How can a binder cover an oily patch that is bordered by charged and polar groups? That is the problem posed by this site on acyl carrier protein from Escherichia coli, where helices display methionine, isoleucine and valine beside acidic residues and a loop.

Target sequence: MVNREIVMDYILSCLQDLVENGVEIKPDSDLVNDLGLESIKVMVLLMMLEDRFDISIPINILLDVKTPAQLMETLLPWLENK

Starting nanobody: QVKLEESGGGSVQTGGSLRLTCAASGRTSGIKLMGWFRQAPGKEREFVSGIRWDDGSTGYADSVKGRFTISRDNAKNTVDLQMNSLKPEDTAIYYCAALLTSRVSIRYFLYSYWGQGTQVTVSS

Folding the sequences together gives this model.
Amino acid sequence: MVNREIVMDYILSCLQDLVENGVEIKPDSDLVNDLGLESIKVMVLLMMLEDRFDISIPINILLDVKTPAQLMETLLPWLENK
Amino acid sequence: QVKLEESGGGSVQTGGSLRLTCAASGRTSGIKLMGWFRQAPGKEREFVSGIRWDDGSTGYADSVKGRFTISRDNAKNTVDLQMNSLKPEDTAIYYCAALLTSRVSIRYFLYSYWGQGTQVTVSS
């Protein structure tokens, strides 16, 4: 059973590596508008999550996600049903 | 260590078609995703379409769904973007991109590689 807190902590940790210095990262931060991520960087985040949790996430799911909290909620079914 | 080379760009009229090809060479064994991005003048680079290397599944930006089709050619080690029903708003430089992993010890590293870009111009 995947722990929600572990998933969220990992997402936020990955974002620290992807986001420019000095930008505050919160679970409700908009990945593009608040954090300034280009779409390729959002895909990097997805691939980091796939590698960490050994899952395969459809590309179009990524295109609908706007925040780390939404990403966590969207991923949970894949993590439980993989 | 991966090189990406785009071809197939050019000028067409509205409603026309173009086929872009991206050839990947070098150390391609770690590719997780290849795809196409585009950048119109004065705009940020945006995702167009991508294909996952492990299962071949595809994704498309809403603005191109139903008009663009991404595919890969295993024999040529290429990824193609078939663009139909082109519109003036599709005018942009189209870039091929690849996402790869590399493992060093217990860590994964993710890399992005970009082609030089190919111009697509759609006139009314």

All structures and binding effects here are computed estimates that only experiments could confirm. Residues are numbered sequentially along each chain, without an antibody numbering scheme. Mutations always belong to the binder, and each variant is compared with the baseline, the best design so far.

What do G59N and L99F do? Gly59 in CDR2 grazes the target's Ile59 and Asn60, while Leu99 in CDR3 packs against its Ile40, Met43 and Val44.

Prediction: The calculation disfavors the variant and finds no reliable pose. Both residues grow, so crowding is a possible cause.

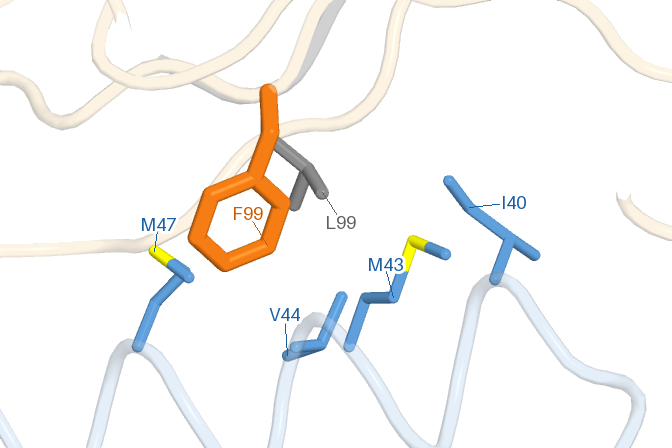
L99F on the earlier pose near target Ile40, Met43, Val44 and Met47, with the old side chain gray, the new orange and target residues blue. These views use one predicted model apiece and draw its polar contacts as dashes; the text follows the consensus of the predictions, so the two can differ.

How do L33S, G50P and G59L fare? Leu33 in CDR1 rests on the target's Ile59, which Gly50 and Gly59 in CDR2 only brush.

Prediction: They come out behind, with an uncertain pose. Serine gives up nonpolar surface, and proline may distort the strand.

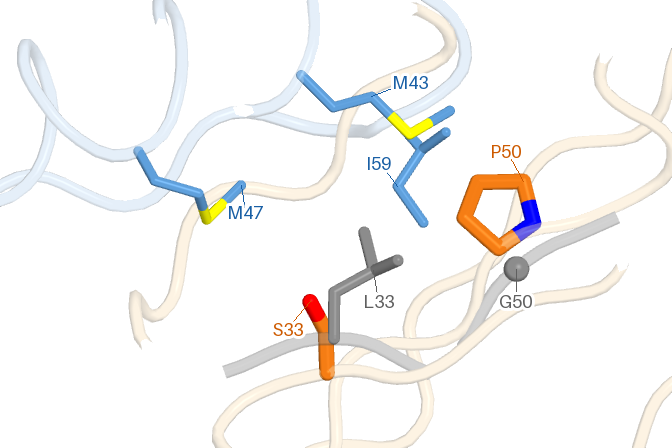
L33S and G50P on the earlier pose, near target Met43, Met47 and Ile59.

What about L110K with Y111P in CDR3? Leu110 covers the target's Val44, Met47 and Met48; Tyr111 has no steady contact.

Prediction: This pair is disfavored and cannot be placed confidently. A charge probably suits the oily patch poorly, and proline could reshape the loop.

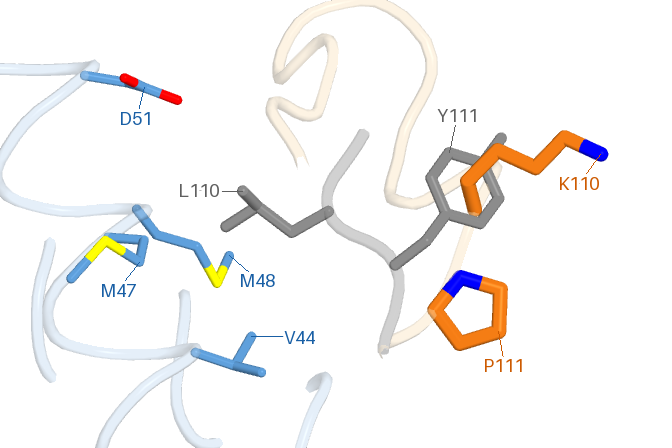
L110K and Y111P on the earlier pose, near target Val44, Met47, Met48 and Asp51.

What follows from K32S and L99M? Lys32 in CDR1 lies against the target's Met47 and forms a salt bridge with its Asp51. Leu99 contacts target Ile40, Met43 and Val44.

Prediction: The variant falls behind, without a dependable pose. Serine cannot keep the salt bridge, and flexible methionine may fit less neatly.

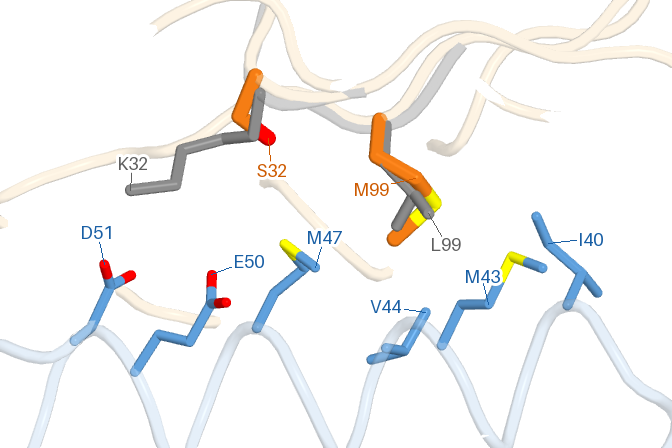
K32S and L99M on the earlier pose, near target Ile40, Met43, Met47 and Asp51.

How does the calculation treat G50R and R52K? Gly50 skims the target's Ile59. Arg52, also in CDR2, packs there, pairs with target Glu50, and hydrogen-bonds to target Ser56 and the Ile57 backbone.

Prediction: It disfavors them and settles on no clear pose. An arginine may not fit where glycine was.

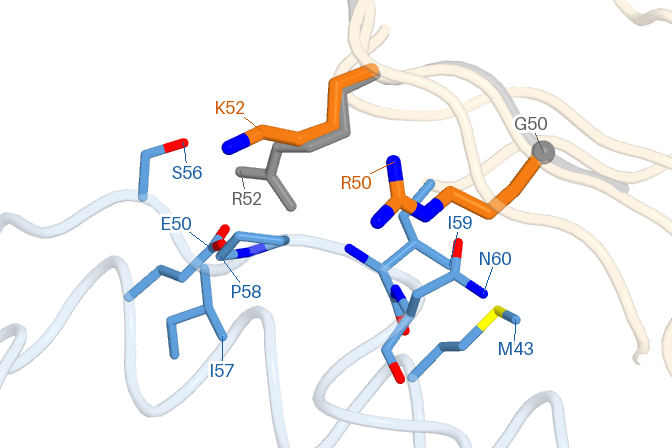
G50R and R52K on the earlier pose, near target Glu50, Ser56, Ile57 and Ile59.

What happens with L99V and L110F? Leu99 meets the target's Ile40, Met43 and Val44, and Leu110 its Val44, Met47 and Met48.

Prediction: The pair comes out ahead and becomes the baseline. Val99 packs on target Ile40, Val44 and Met47, and Phe110 on Met47, Met48 and Asp51. A compact side chain and a broad ring may match this helix better, even though the binder's Lys32 loses its salt bridge.

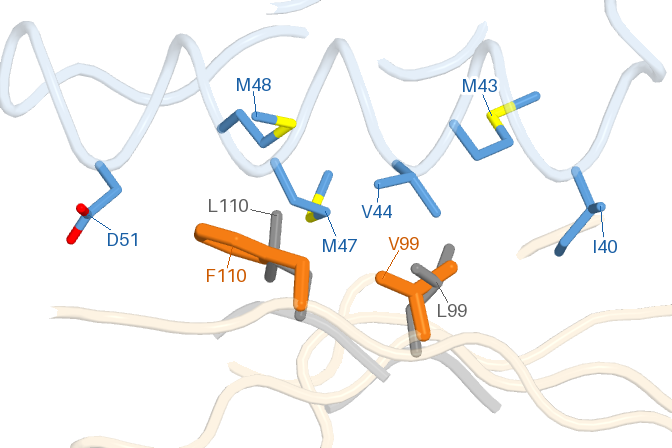
L99V and L110F near target Ile40, Val44, Met47, Met48 and Asp51.

Where do S57I and F110S lead? Ser57 in CDR2 brushes the target's Ile59; Phe110 covers its Met47, Met48 and Asp51.

Prediction: The variant lands far behind, with no trustworthy pose. Losing the ring's cover over the methionines is a likely contributor.

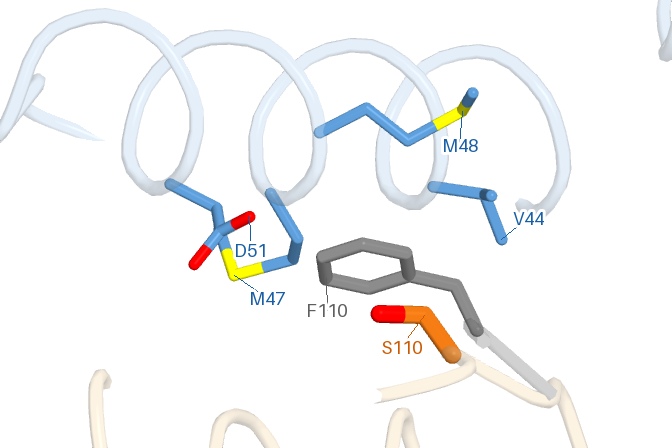
F110S on the earlier pose, near target Val44, Met47, Met48 and Asp51.

What about R52S, D54S and F110A? Arg52 engages the target's Glu50, Ser56, Ile57 and Ile59, and Asp54 in CDR2 grazes that Ser56. Phe110 lies on the target's methionines.

Prediction: The calculation strongly disfavors this set, and the pose is unresolved. Shrinking two large contact residues probably removes too much interface.

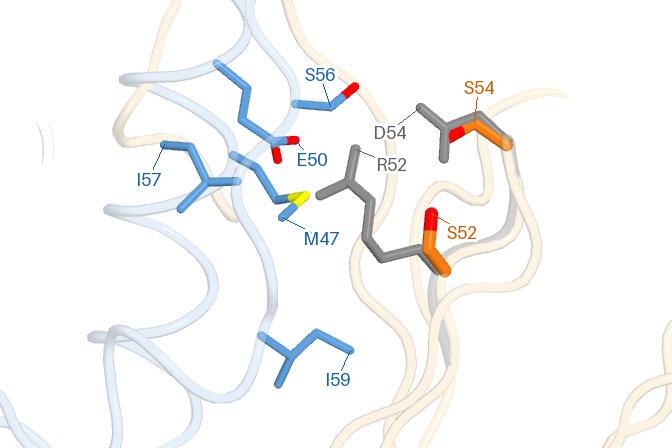
R52S and D54S on the earlier pose, near target Glu50, Ser56, Ile57 and Ile59.

How do R52G and Y108L compare? Arg52 spans the target's Glu50 and neighboring loop, while Tyr108 in CDR3 leans on its Asp51.

Prediction: They come out behind. The nanobody docks differently, with Gly52 skimming target Ile40 and the Leu108 backbone hydrogen-bonding to target Ile59 and Asn60. These contacts apparently do not replace the original fit.

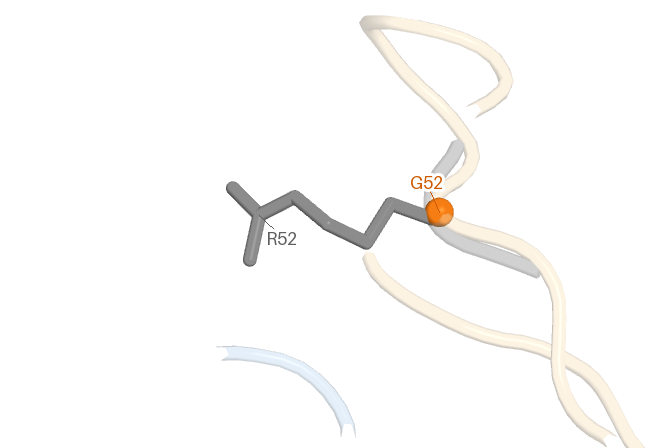
R52G, with the old binder laid onto the new pose and no target residue close enough to draw.

What do V99M, F110V and S112W bring to CDR3? Val99 contacts the target's Ile40, Val44 and Met47, and Phe110 its Met47, Met48 and Asp51. Ser112 lies lightly against target Ile40, Lys41 and Val44.

Prediction: The variant is heavily disfavored, and its placement is uncertain. It may crowd positions 99 and 112 while underfilling 110.

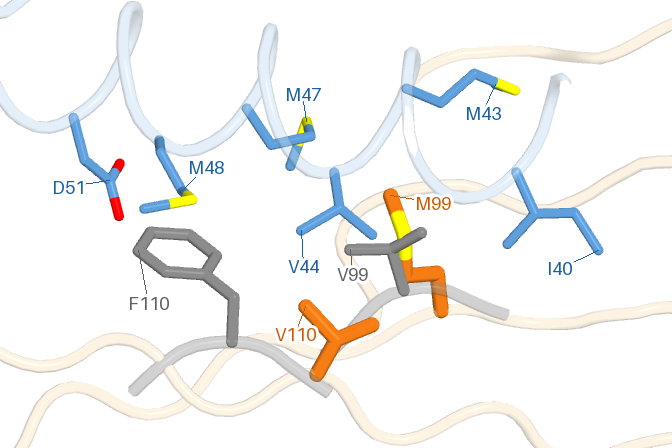
V99M and F110V near target Ile40, Val44, Met47 and Met48.

What is the effect of R52I, G59L and Y108F? Arg52 pairs with the target's Glu50 and binds its loop, Gly59 grazes its Ile59 and Asn60, and Tyr108 touches its Asp51.

Prediction: The set falls far behind, lacking a reliable pose. Polar groups disappear and bulk replaces a glycine; either could be responsible.

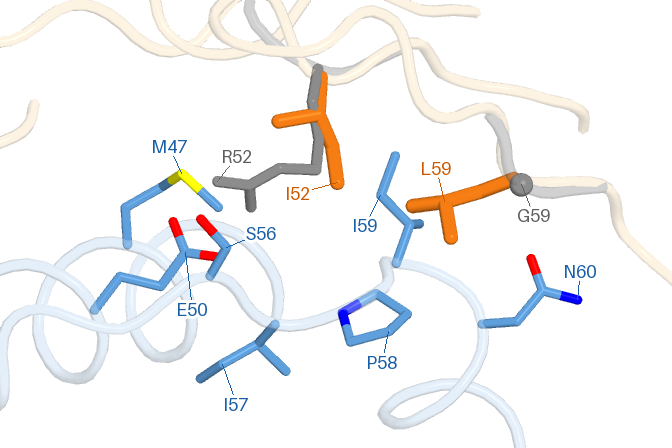
R52I and G59L on the earlier pose, near target Glu50, Ile57, Ile59 and Asn60.

How do S57T and T58G fare in CDR2? Both original residues brush the target's Ile59, and Thr58 also its Asn60.

Prediction: The result is about level, so the baseline stays. Thr57 still skims target Ile59 and Gly58 skims Asn60, suggesting that such light contacts contribute little.

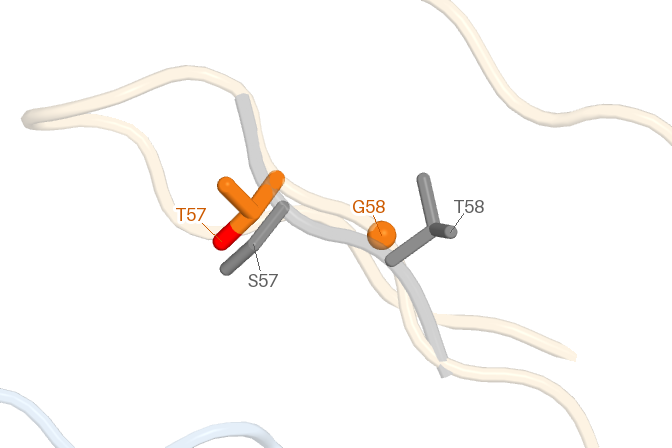
S57T and T58G, with no target residue close enough to draw.

What happens with A97N, Y108G and F110G in CDR3? Ala97 grazes the target's Ile40, Tyr108 rests on its Asp51, and Phe110 covers its Met47, Met48 and Asp51.

Prediction: The calculation disfavors this variant by a wide margin, with no convincing pose. Replacing two rings with glycine probably strips away packing and loosens the loop.

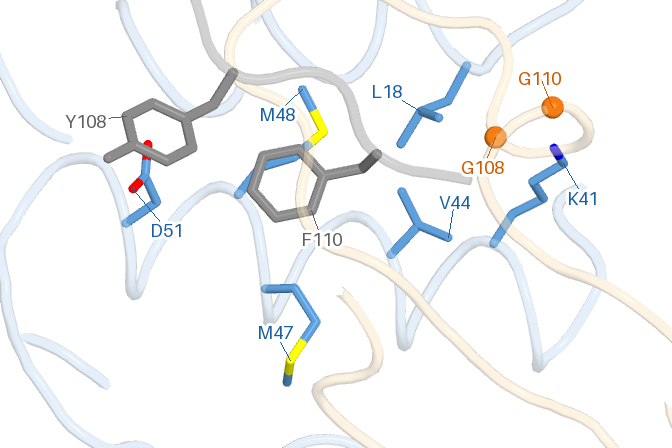
Y108G and F110G on the earlier pose, near target Val44, Met47, Met48 and Asp51.

What do D55S in CDR2 and T101R and S102T in CDR3 do? None of the original residues contacts the target steadily.

Prediction: The variant is favored and becomes the baseline. Arg101 forms a salt bridge with target Asp51, while Ser55 and Thr102 remain out of steady contact and the binder's Lys32 eases off target Met47. The new charge pair is a plausible reason, though removing Asp55 could also help near an acidic surface.

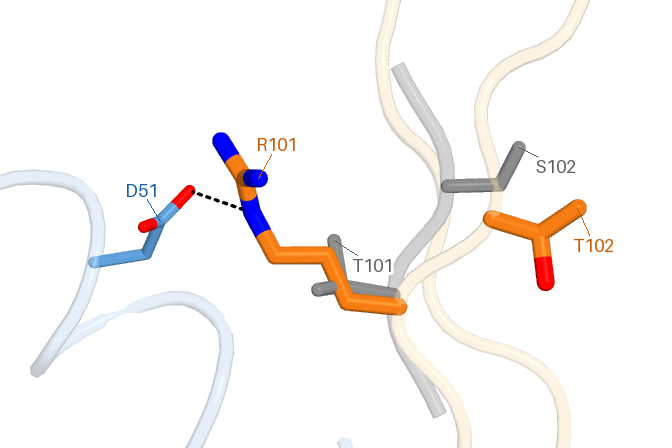
T101R and S102T beside target Asp51.

Where do K32R, R52T and S57N leave the design? Lys32 now only brushes the target's Met47, and Ser57 its Ile59. Arg52 holds target Glu50, Ile59 and the Ile57 backbone.

Prediction: This variant comes out ahead and is carried forward. Arg32 packs on target Met47, Thr52 keeps the Ile59 contact, and Asn57 and Ser55 hydrogen-bond to target Ser56. The binder's Val99 shifts from target Ile40 to Met43. These changes seem to outweigh the lost salt bridge, so arginine at 52 appears dispensable in this setting.

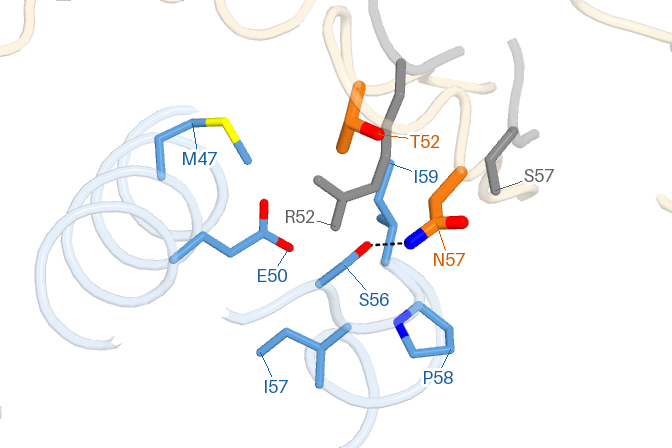
R52T and S57N near target Glu50, Ser56, Ile57 and Ile59.

What about T52L, F110W and S112R? Thr52 sits on the target's Ile59, Phe110 on its Met47, Met48 and Asp51, and Ser112 now on its Ile40.

Prediction: They are strongly disfavored, and no pose is dependable. All three residues grow, possibly overfilling the interface, and Arg112 would bring a positive charge near target Lys41.

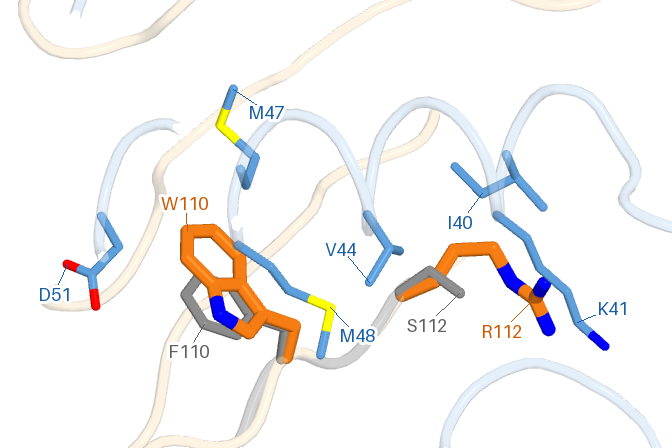
F110W and S112R on the earlier pose, near target Ile40, Lys41, Met47 and Met48.

How does the calculation judge G50V and S112A? Gly50 makes slight contact with the target's Ile59, and Ser112 packs against its Ile40.

Prediction: It favors the pair, which becomes the baseline. Val50 reaches target Met43, and Ala112 stays on Ile40. The binder's Arg32 gains salt bridges with target Glu50 and Asp51, and Thr52 gains target Met47. The hydrogen bonds to target Ser56 are lost, as is Val99's contact with Met43. Small nonpolar groups probably fit these spaces snugly.

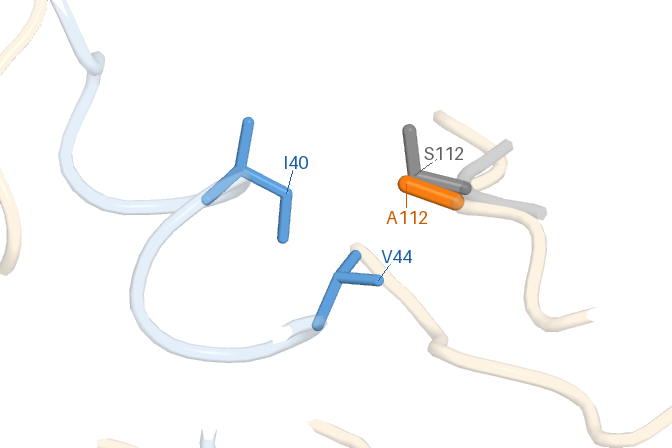
S112A beside target Ile40 and Val44.

What follows from T58E and F110I? Thr58 grazes the target's Ile59 and Asn60; Phe110 spans its Met47, Met48 and Asp51.

Prediction: The variant comes out far behind. Glu58 remains peripheral, and Ile110 packs on target Val44, Met47 and Met48. The binder's Thr52 loses target Met47 and Asn57 loses a hydrogen bond, but Val50 and Val99 gain packing and Arg45 pairs with target Glu38. The contacts alone do not explain so large a drop.

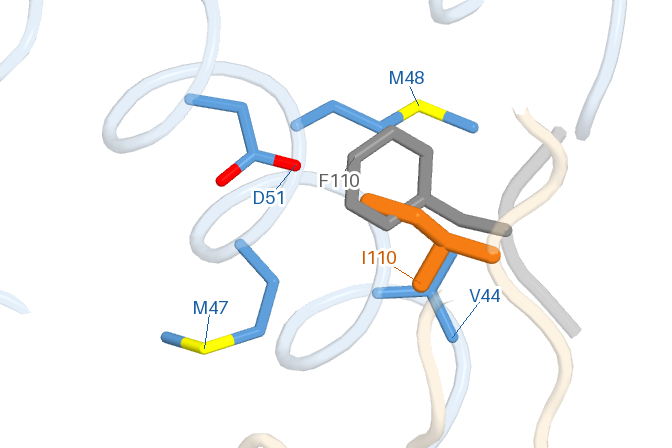
F110I near target Val44, Met47, Met48 and Asp51.

What do R32K and N57S change? Arg32 packs on the target's Met47 and pairs with its Glu50 and Asp51. Asn57 hydrogen-bonds to the target's Ile57 backbone.

Prediction: The two designs are roughly even, and the baseline is kept. Lys32 retains the packing without the salt bridges, and Ser57 bonds to the target's Ile59 backbone instead. Those salt bridges may therefore add little.

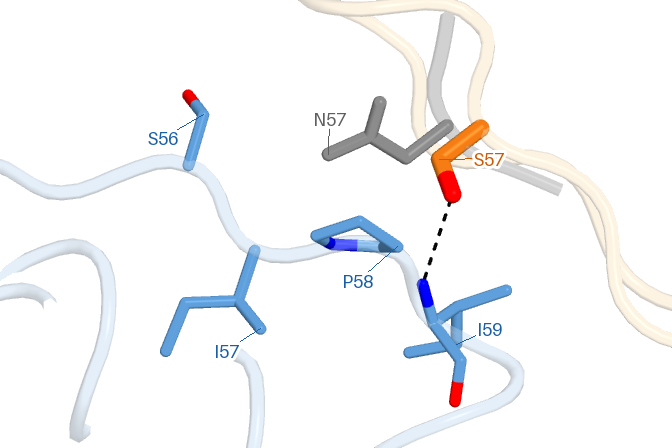
N57S near target Ser56, Ile57, Pro58 and Ile59.

The best design carries K32R, G50V, R52T, D55S, S57N, L99V, T101R, S102T, L110F and S112A. It comes out far ahead of the start in the prediction, with a confidently modelled interface.

Final sequence: QVKLEESGGGSVQTGGSLRLTCAASGRTSGIRLMGWFRQAPGKEREFVSVITWDSGNTGYADSVKGRFTISRDNAKNTVDLQMNSLKPEDTAIYYCAAVLRTRVSIRYFFYAYWGQGTQVTVSS

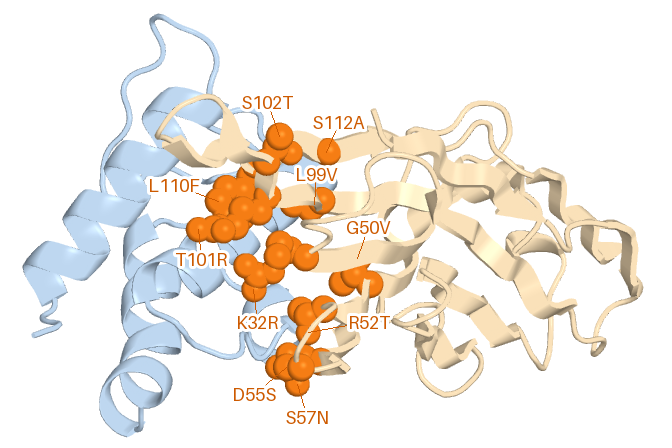
The final complex, with the target pale blue, the binder pale orange and side chains that differ from the start as orange spheres.

What does this target want? Every variant combines mutations, so individual preferences are inferences. The predictions favor well-fitted nonpolar cover for its helical patch: Phe110 over target Met47 and Met48, Val99 against Val44 and Met47, Val50 and Leu33 on Met43, and a small Ala112 beside Ile40. The unmutated framework completes the cover, with Phe37 and Trp114 on target Ile40 and Phe47 on Met43 and Leu63.

At the rim, the predictions favor a positive side chain, Arg101, facing target Asp51, while arginine or lysine serves at binder position 32. Compact Thr52 fits between target Met47 and Ile59, Asn57 or Ser57 can hydrogen-bond to the target's backbone, and the Tyr60 backbone meets target Asn60.

The calculation disfavors every variant that replaces Phe110, enlarges Gly59, introduces proline, or puts long or bulky side chains at 99 or 112.